# Shaping a minibinder against a Mut7-C RNase domain-containing protein

The target is a Mut7-C RNase domain-containing protein from Flavobacteriaceae, possibly just one domain of it. Its binding site combines a helical face with neighboring loops and is rich in arginine.

Target sequence: MASATLNRRLRKFSESLFSKYKRSNKLPSTIIGVEHHEIQAVDHSGKYPKDLCTKLETELLKIAPLGEKGIDNYVGCCCEVRASNQLILLRLSIPISDLKFTRAIRPRTGQTIKRCQNCKQVFG

The binder has 69 residues and meets this site with two helices.

Starting binder: NDEEEEQRLWDRLYRRYSRRANRAKRRIMRRGARRGARNEEELSDEDQIEVFRIFSPMLIAMFREMERA

In silico complex, binder last:
Amino acid sequence: MASATLNRRLRKFSESLFSKYKRSNKLPSTIIGVEHHEIQAVDHSGKYPKDLCTKLETELLKIAPLGEKGIDNYVGCCCEVRASNQLILLRLSIPISDLKFTRAIRPRTGQTIKRCQNCKQVFG
Amino acid sequence: NDEEEEQRLWDRLYRRYSRRANRAKRRIMRRGARRGARNEEELSDEDQIEVFRIFSPMLIAMFREMERA
């Protein structure tokens, strides 16, 4: 179960998104949190990170070039990639397999979103 | 396992908190259908904003519950 502090970070992140996108037709489709010990990150789906760490880039390029359509979505654009990249950039030694994710959640409705096939290949 | 337990808790919270929100959304969807919208994405910007206003407090409440679990 994700930590209380990670869930609090997600709540505050959601509040900031709701404030920013009051006219919600631009609200990101999915949000997620990730943690490894005391290190935490949250992010939404969107463009792939320009500062992508080598560990993630190596795995993503096995699918297709960044930003191009992979199995069922654009490579590098899911919230799992964006959040985990933030976290790994804080501590490059963290193995991808050690990351603990919250559920991916649609901020418009609170519904959970299944991990896309690109991200299942990278994160399991 | 822990992931399944977390998902069950979230699903229970979703059922609890979403009933009123979904009822209110249905009214908006009926109004949109009279204007030709077939789904939420075809709603006017104003109606999409109203749906957002209905659901955002629900999501915040659900996160507060997860913080206590």
């Amino acid at each position: 179960m994700a930590s209380a502090t990670l869930n609090r970070r997600l709540r505050k992140f959601s509040e900031s998104l709701f404030s920013k996108y009051k006219r919600s037709n631009k609200l990101p489709s999915t949000i997620i949190g990730v943690e490894h010990h005391e290190i935490q990150a949250v992010d939404h789906s969107g463009k792939y990170p320009k500062d992508l760490c080598t560990k993630l880039e190596t795995e993503l390029l096995k699918i297709a070039p960044l930003g191009e359509k992979g199995i069922d979505n654009y490579v590098g654009c899911c919230c799992e990639v964006r959040a985990s990249n933030q976290l790994i950039l804080l501590r490059l030694s963290i193995p991808i397999s050690d990351l603990k994710f919250t559920r991916a959640i649609r901020p418009r409705t609170g519904q959970t979103i299944k991990r896309c096939q690109n991200c299942k290949q990278v994160f399991g | 396992n822990d992931e399944e337990e977390e998902q069950r808790l979230w699903d229970r919270l979703y059922r609890r908190y979403s009933r009123r929100a979904n009822r209110a959304k249905r009214r908006i969807m009926r109004r949109g259908a009279r204007r030709g919208a077939r789904n939420e994405e075809e709603l006017s910007d104003e109606d999409q904003i109203e749906v957002f206003r209905i659901f955002s407090p629900m999501l915040i409440a659900m996160f507060r519950e997860m913080e206590r679990a």

Every structure and outcome here is a model's prediction, plausible but untested at the bench. Each round changes the best design so far, the incumbent, and is judged against it.

## The ends of the two helices

How should we evaluate the effect of Arg64Glu on affinity? Predicted affinity increases. On the binder's second helix, Arg64 lies against target Arg11, bringing like charges together. Glutamate still packs there and presumably relieves the repulsion. Farther off, binder Glu41 gains a salt bridge to target Arg108. This design becomes the incumbent.

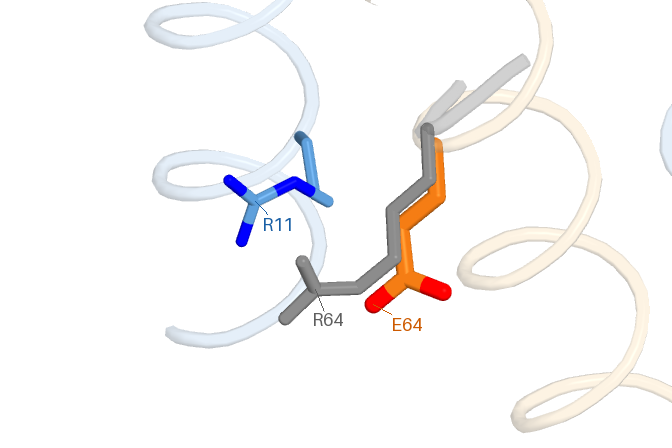
Arg64Glu beside target Arg11, with the old side chain gray, the new one orange and target residues blue. In every panel, a dashed line is a polar contact in that particular model; the description keeps to bonds found in a majority of the models.

Would Glu5Phe/Trp10Leu/Asp45Glu make the binder better? Probably not; it looks worse. On the first helix, Trp10 packs on target Ile105 and Thr112 and hydrogen-bonds to the Gly110 backbone. Leucine touches Arg103 and Thr112 but has no ring NH to donate. Phe5 loses its hold on target Met1, and Glu45 gives up the salt bridge to target Arg23. Any of these could contribute, and we keep none of the substitutions.

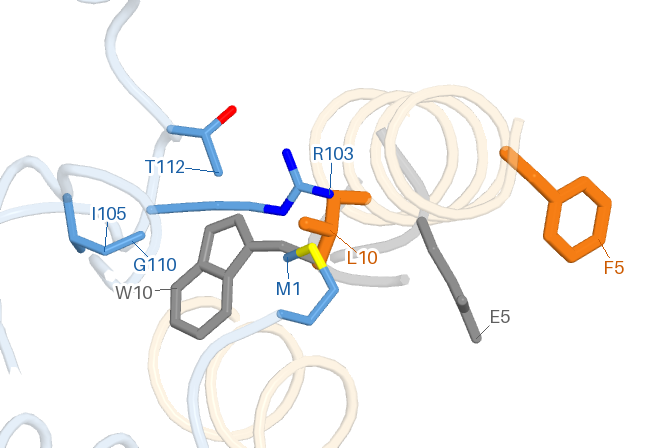
Trp10Leu and Glu5Phe with target Met1, Arg103, Ile105, Gly110 and Thr112.

Is binding better after Glu67Gln, or not? It is predicted to be worse. Near the end of the second helix, Glu67 packs on target Asn7, Arg8 and Arg11 and forms a salt bridge with Arg11. Glutamine has only a hydrogen bond to Arg11. The two side chains are similar in size, so the charge probably matters, even though binder Glu64 takes over the salt bridge. Glu67 stays.

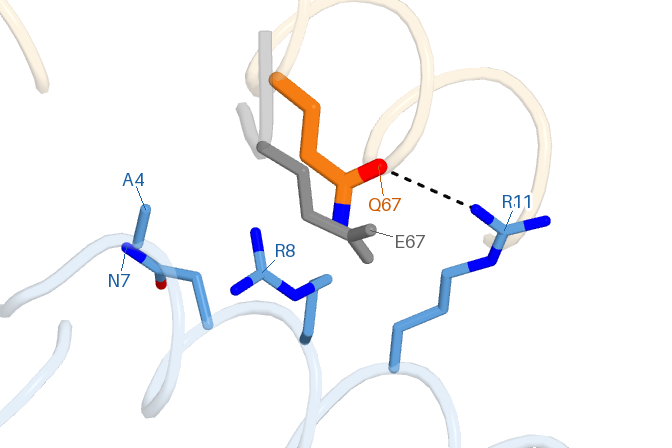
Glu67Gln facing target Asn7, Arg8 and Arg11.

## The helical face and the flanking loops

Phe63Trp: do we keep it or toss it? Toss it; predicted binding is far worse. Binder Phe63 nestles among target Leu10, Arg11, Ile31 and Ile105. With tryptophan, the model cannot place the binder reliably, so we have no new contacts to read. The larger ring may simply not fit.

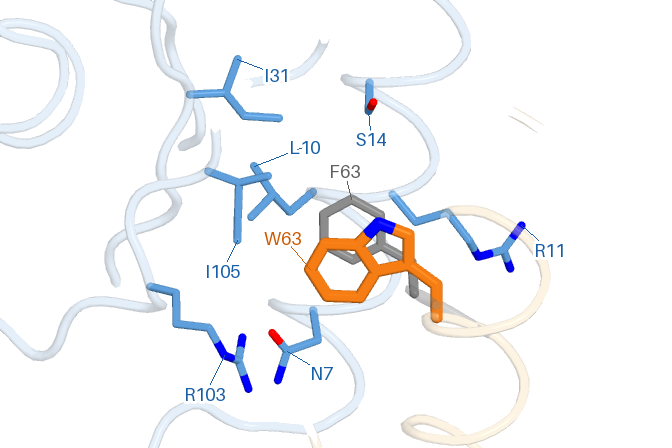
Phe63Trp among target Leu10, Arg11, Ile31 and Ile105.

Would Gln7Tyr/Ile49Glu/Phe63Leu outcompete the incumbent? Yes, plausibly it would. Tyr7 trades a hydrogen bond with target Thr112 for packing on Arg103. Glu49 lies against target Arg23, as isoleucine did. Leu63 retains target Leu10 and Arg11 but no longer reaches Ile31 or Ile105, while binder Ile60 gains target Ser14. A smaller side chain may let the helix settle, but this round cannot apportion credit. All three substitutions go forward.

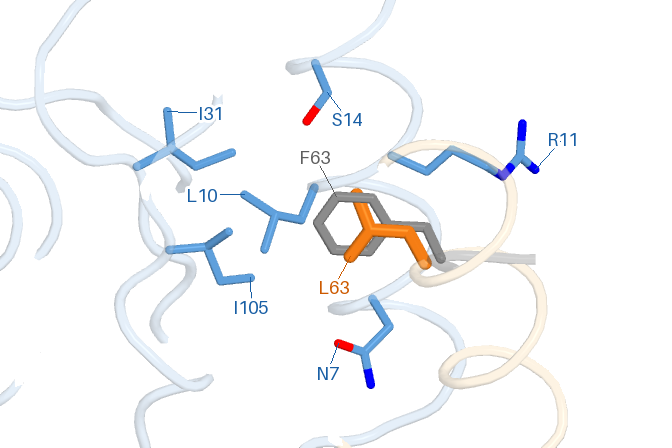
Phe63Leu with target Leu10, Arg11, Ser14, Ile31 and Ile105.

What does Tyr7Phe do to binding? Nothing notable; predicted binding holds steady. Tyrosine rests on target Arg103, whereas phenylalanine only grazes Arg103 and Thr112. Apparently neither the hydroxyl nor that packing is worth much. Tyr7 remains.

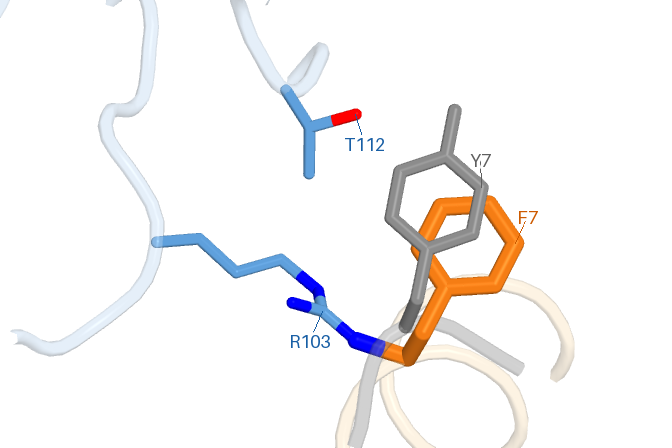
Tyr7Phe near target Arg103 and Thr112.

How does affinity respond to Tyr7Leu/Glu40Tyr/Glu49Asp? Predicted affinity decreases sharply. Leu7 hardly reaches target Arg103. In the binder's loop, Tyr40 preserves the hydrogen bond to target Ser24, and Asp49 even adds a salt bridge to target Arg23 and a bond to the Ser24 backbone. Yet binder Glu41 loses target Arg108, and binder Gln48 loses Arg23 and its hydrogen bond to Asn25. Local gains may come at their neighbors' expense, though we cannot single out a cause. The incumbent stands.

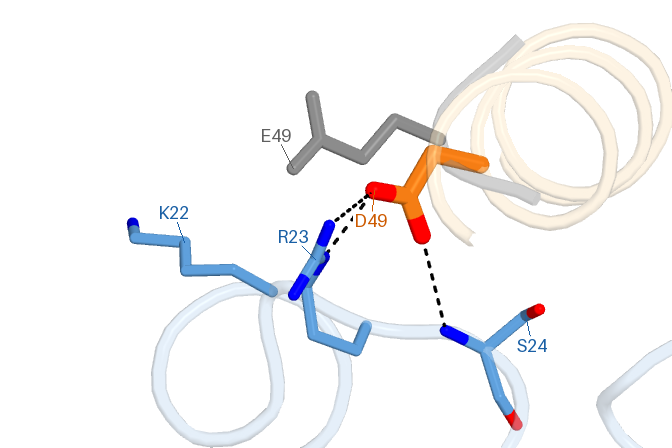
Glu49Asp beside target Lys22, Arg23 and Ser24.

Would Glu49Ile make the binder better? Probably not; it looks unchanged. Both side chains pack on target Arg23, so charge seems dispensable here, and we stay with Glu49. Since this undoes part of the earlier triple substitution, that gain probably came from elsewhere.

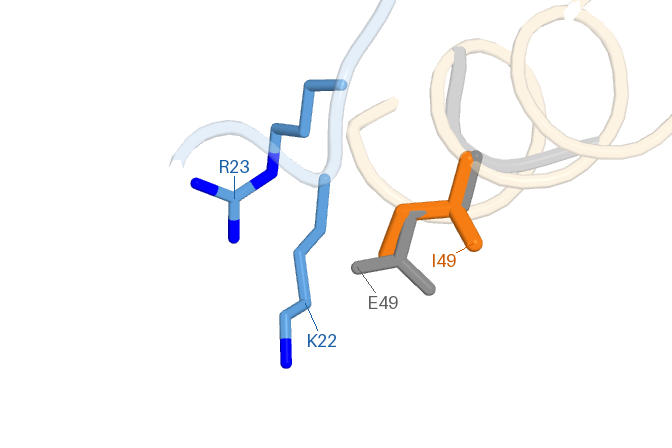
Glu49Ile beside target Lys22 and Arg23.

Does Ser56Met improve binding, or not? No, the model expects it to worsen. Serine, midway along the second helix, already touches target Phe18, and methionine finds no additional partner. The contacts do not explain the loss, though crowding is possible. We retain Ser56.

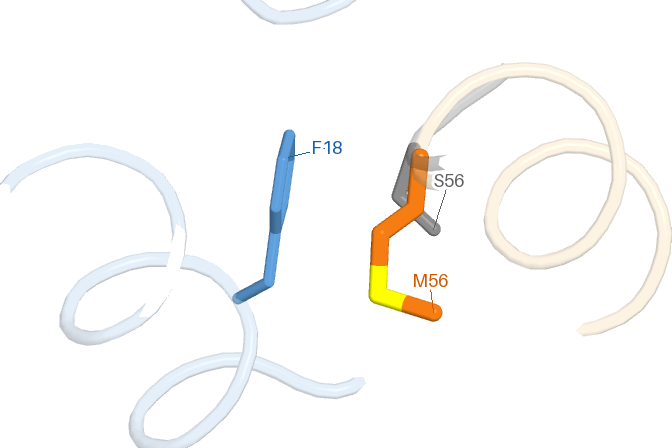
Ser56Met against target Phe18.

## The first helix and the target's N-terminus

Should we keep or toss Tyr7Gln? Keep it; predicted binding improves. Where tyrosine only packs on target Arg103, glutamine hydrogen-bonds to both Arg103 and Thr112 and packs on Thr112. Its flexible amide seems to suit these polar partners better than either aromatic ring. The starting residue is thus restored in our new incumbent. By elimination, Phe63Leu is the likeliest source of the triple substitution's gain, although it is never tried alone.

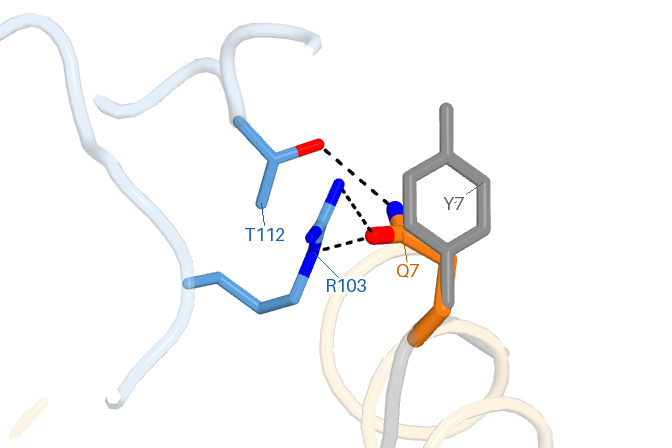
Tyr7Gln with target Arg103 and Thr112.

Would the Glu6Ala variant outcompete the incumbent? No, plausibly it would lose. Binder Glu6 packs on target Met1 and Arg103 and hydrogen-bonds to the Ala2 backbone. Alanine reaches only Met1, and neighboring Gln7 also loses its bond to target Arg103. The glutamate appears to support a small polar network, so it stays.

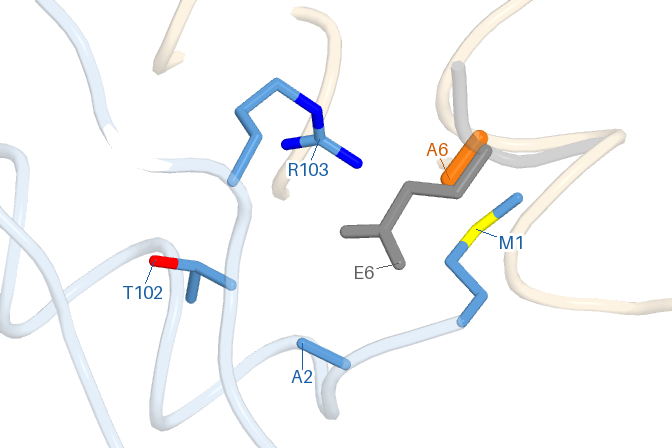
Glu6Ala with target Met1, Ala2 and Arg103.

What does Ala69Phe do to binding? Predicted binding is about the same. The binder's last residue only brushes target Met1, whether it is alanine or phenylalanine. A large hydrophobic group presumably earns little without a surface to cover. We leave Ala69 in place.

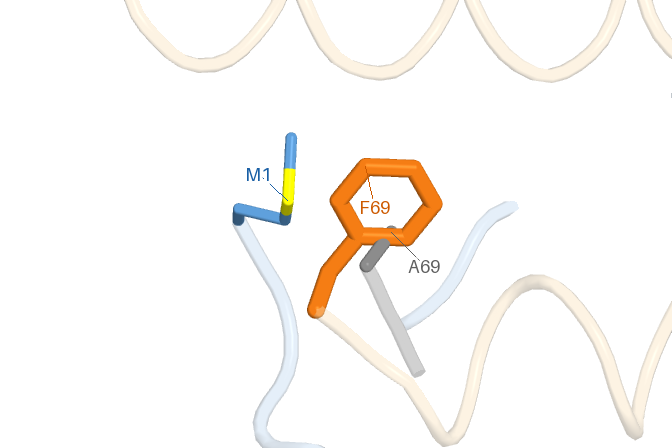
Ala69Phe near target Met1.

## The second helix and the rim of the site

What effect should we expect from Glu46Ala? There is no discernible effect on predicted affinity. At this position early in the second helix, neither residue makes lasting contact with the target. An acid, it seems, does not help merely because the site is basic. Glu46 is retained.

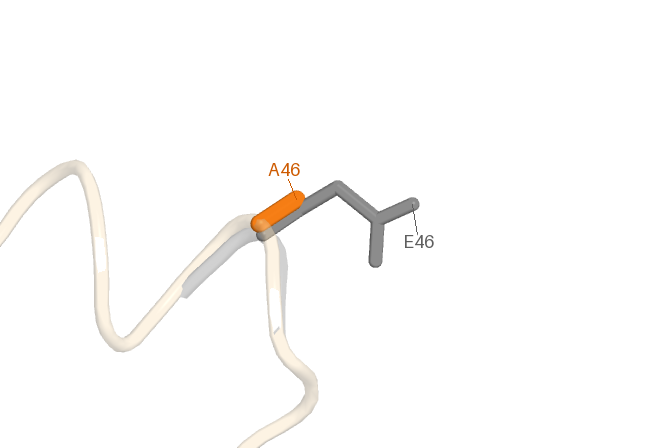
Glu46Ala, with no target residue close enough to be drawn.

Would Glu49Tyr/Phe52Tyr/Glu67Val make a better binder? Probably not; it looks worse. Binder Phe52 touches target Phe18, Tyr21, Lys22, Arg23 and Leu27. Tyrosine gains a hydrogen bond to the Phe18 backbone but packs only on Phe18 and Lys22. Tyr49 shifts from target Arg23 to Lys22, and Val67 forfeits the salt bridges to target Arg8 and Arg11. Lost packing and lost charge are both reasonable suspects. The incumbent is unchanged.

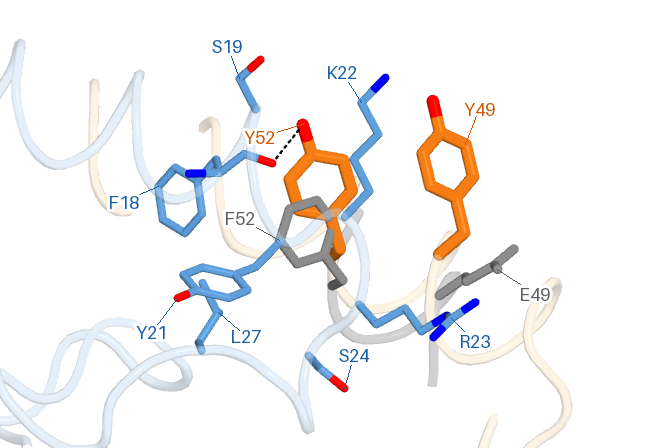
Phe52Tyr and Glu49Tyr with target Phe18, Tyr21, Lys22, Arg23 and Leu27.

Is binding better after Leu9Ile? No, it is predicted to be unchanged. On the first helix, leucine skims target Met1 and isoleucine rests on it more fully. A little extra contact with a chain end, which is often mobile, may count for little. Leu9 stays.

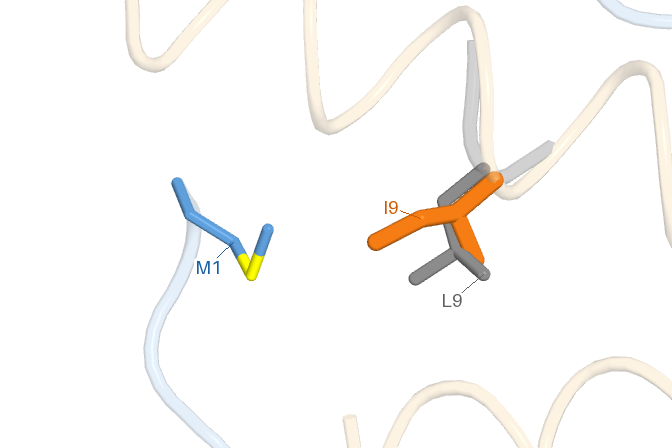
Leu9Ile beside target Met1.

Do we keep or toss Tyr14Trp/Glu40Asp/Ala69Glu? Toss it; modelled binding worsens greatly. Trp14 preserves tyrosine's packing on target Gly110 and Gln111 and adds a hydrogen bond to the Thr109 backbone. The shorter Asp40 holds target Arg108 but loses Ser24, and Glu69 has no stable partner. Binder Gln48 and Glu49 also lose contacts with target Asn25 and Arg23, respectively. These shifts do not readily explain so large a drop, and no one substitution can be blamed.

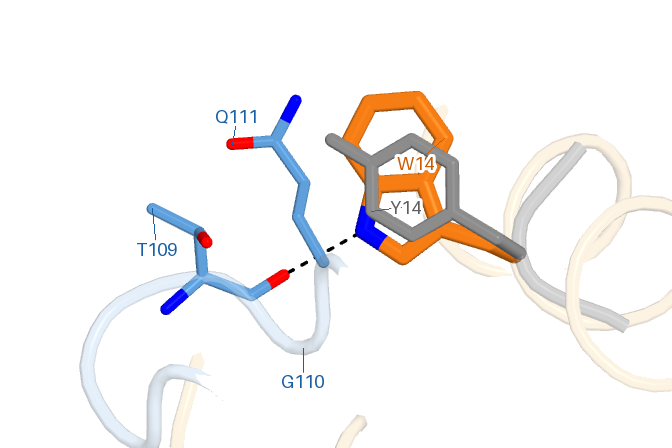
Tyr14Trp against target Thr109, Gly110 and Gln111.

## The whole interface

The best design is the incumbent established by Tyr7Gln. It differs from the start by Ile49Glu/Phe63Leu/Arg64Glu, is predicted to bind far better, and has a confidently modelled interface.

Final binder: NDEEEEQRLWDRLYRRYSRRANRAKRRIMRRGARRGARNEEELSDEDQEEVFRIFSPMLIAMLEEMERA

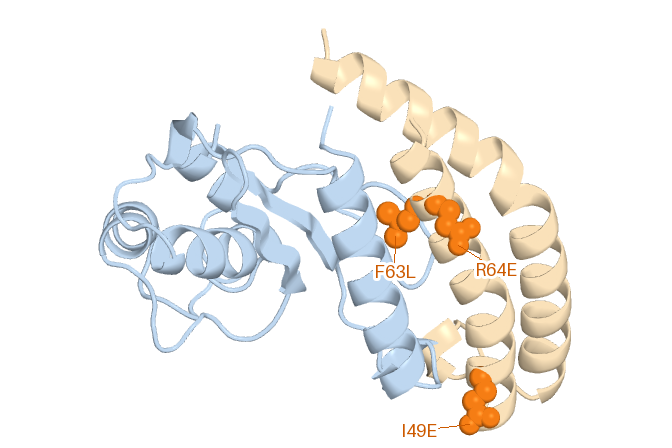
The final complex, with the target pale blue, the binder pale orange and side chains that differ from the start as orange spheres.

What, then, does this target want? The predictions favor a hydrophobic stripe on the binder's second helix, with Phe52, Leu59 and Ile60 around target Phe18, a small residue at 56, and leucine at 63 against target Leu10 and Arg11. Beside it, they favor glutamates at 64 and 67, facing the target's Arg11 and Arg8.

On the first helix, they favor polar Glu6 and Gln7 near target Arg103. Binder Trp10 and Tyr14 provide aromatic packing, while Glu40, Glu41, Asp45 and Gln48 engage the target loops bearing Arg23 and Arg108, though none of these is tested alone. Binder positions 9, 46, 49 and 69 look tolerant of the single substitutions tried.

The predictions argue against arginine at 64, removing the acid at 6 or 67, extra bulk at 56, tryptophan at 63, and tyrosine in place of glutamine at 7. They also caution against judging a design by one new hydrogen bond while its other contacts slip away.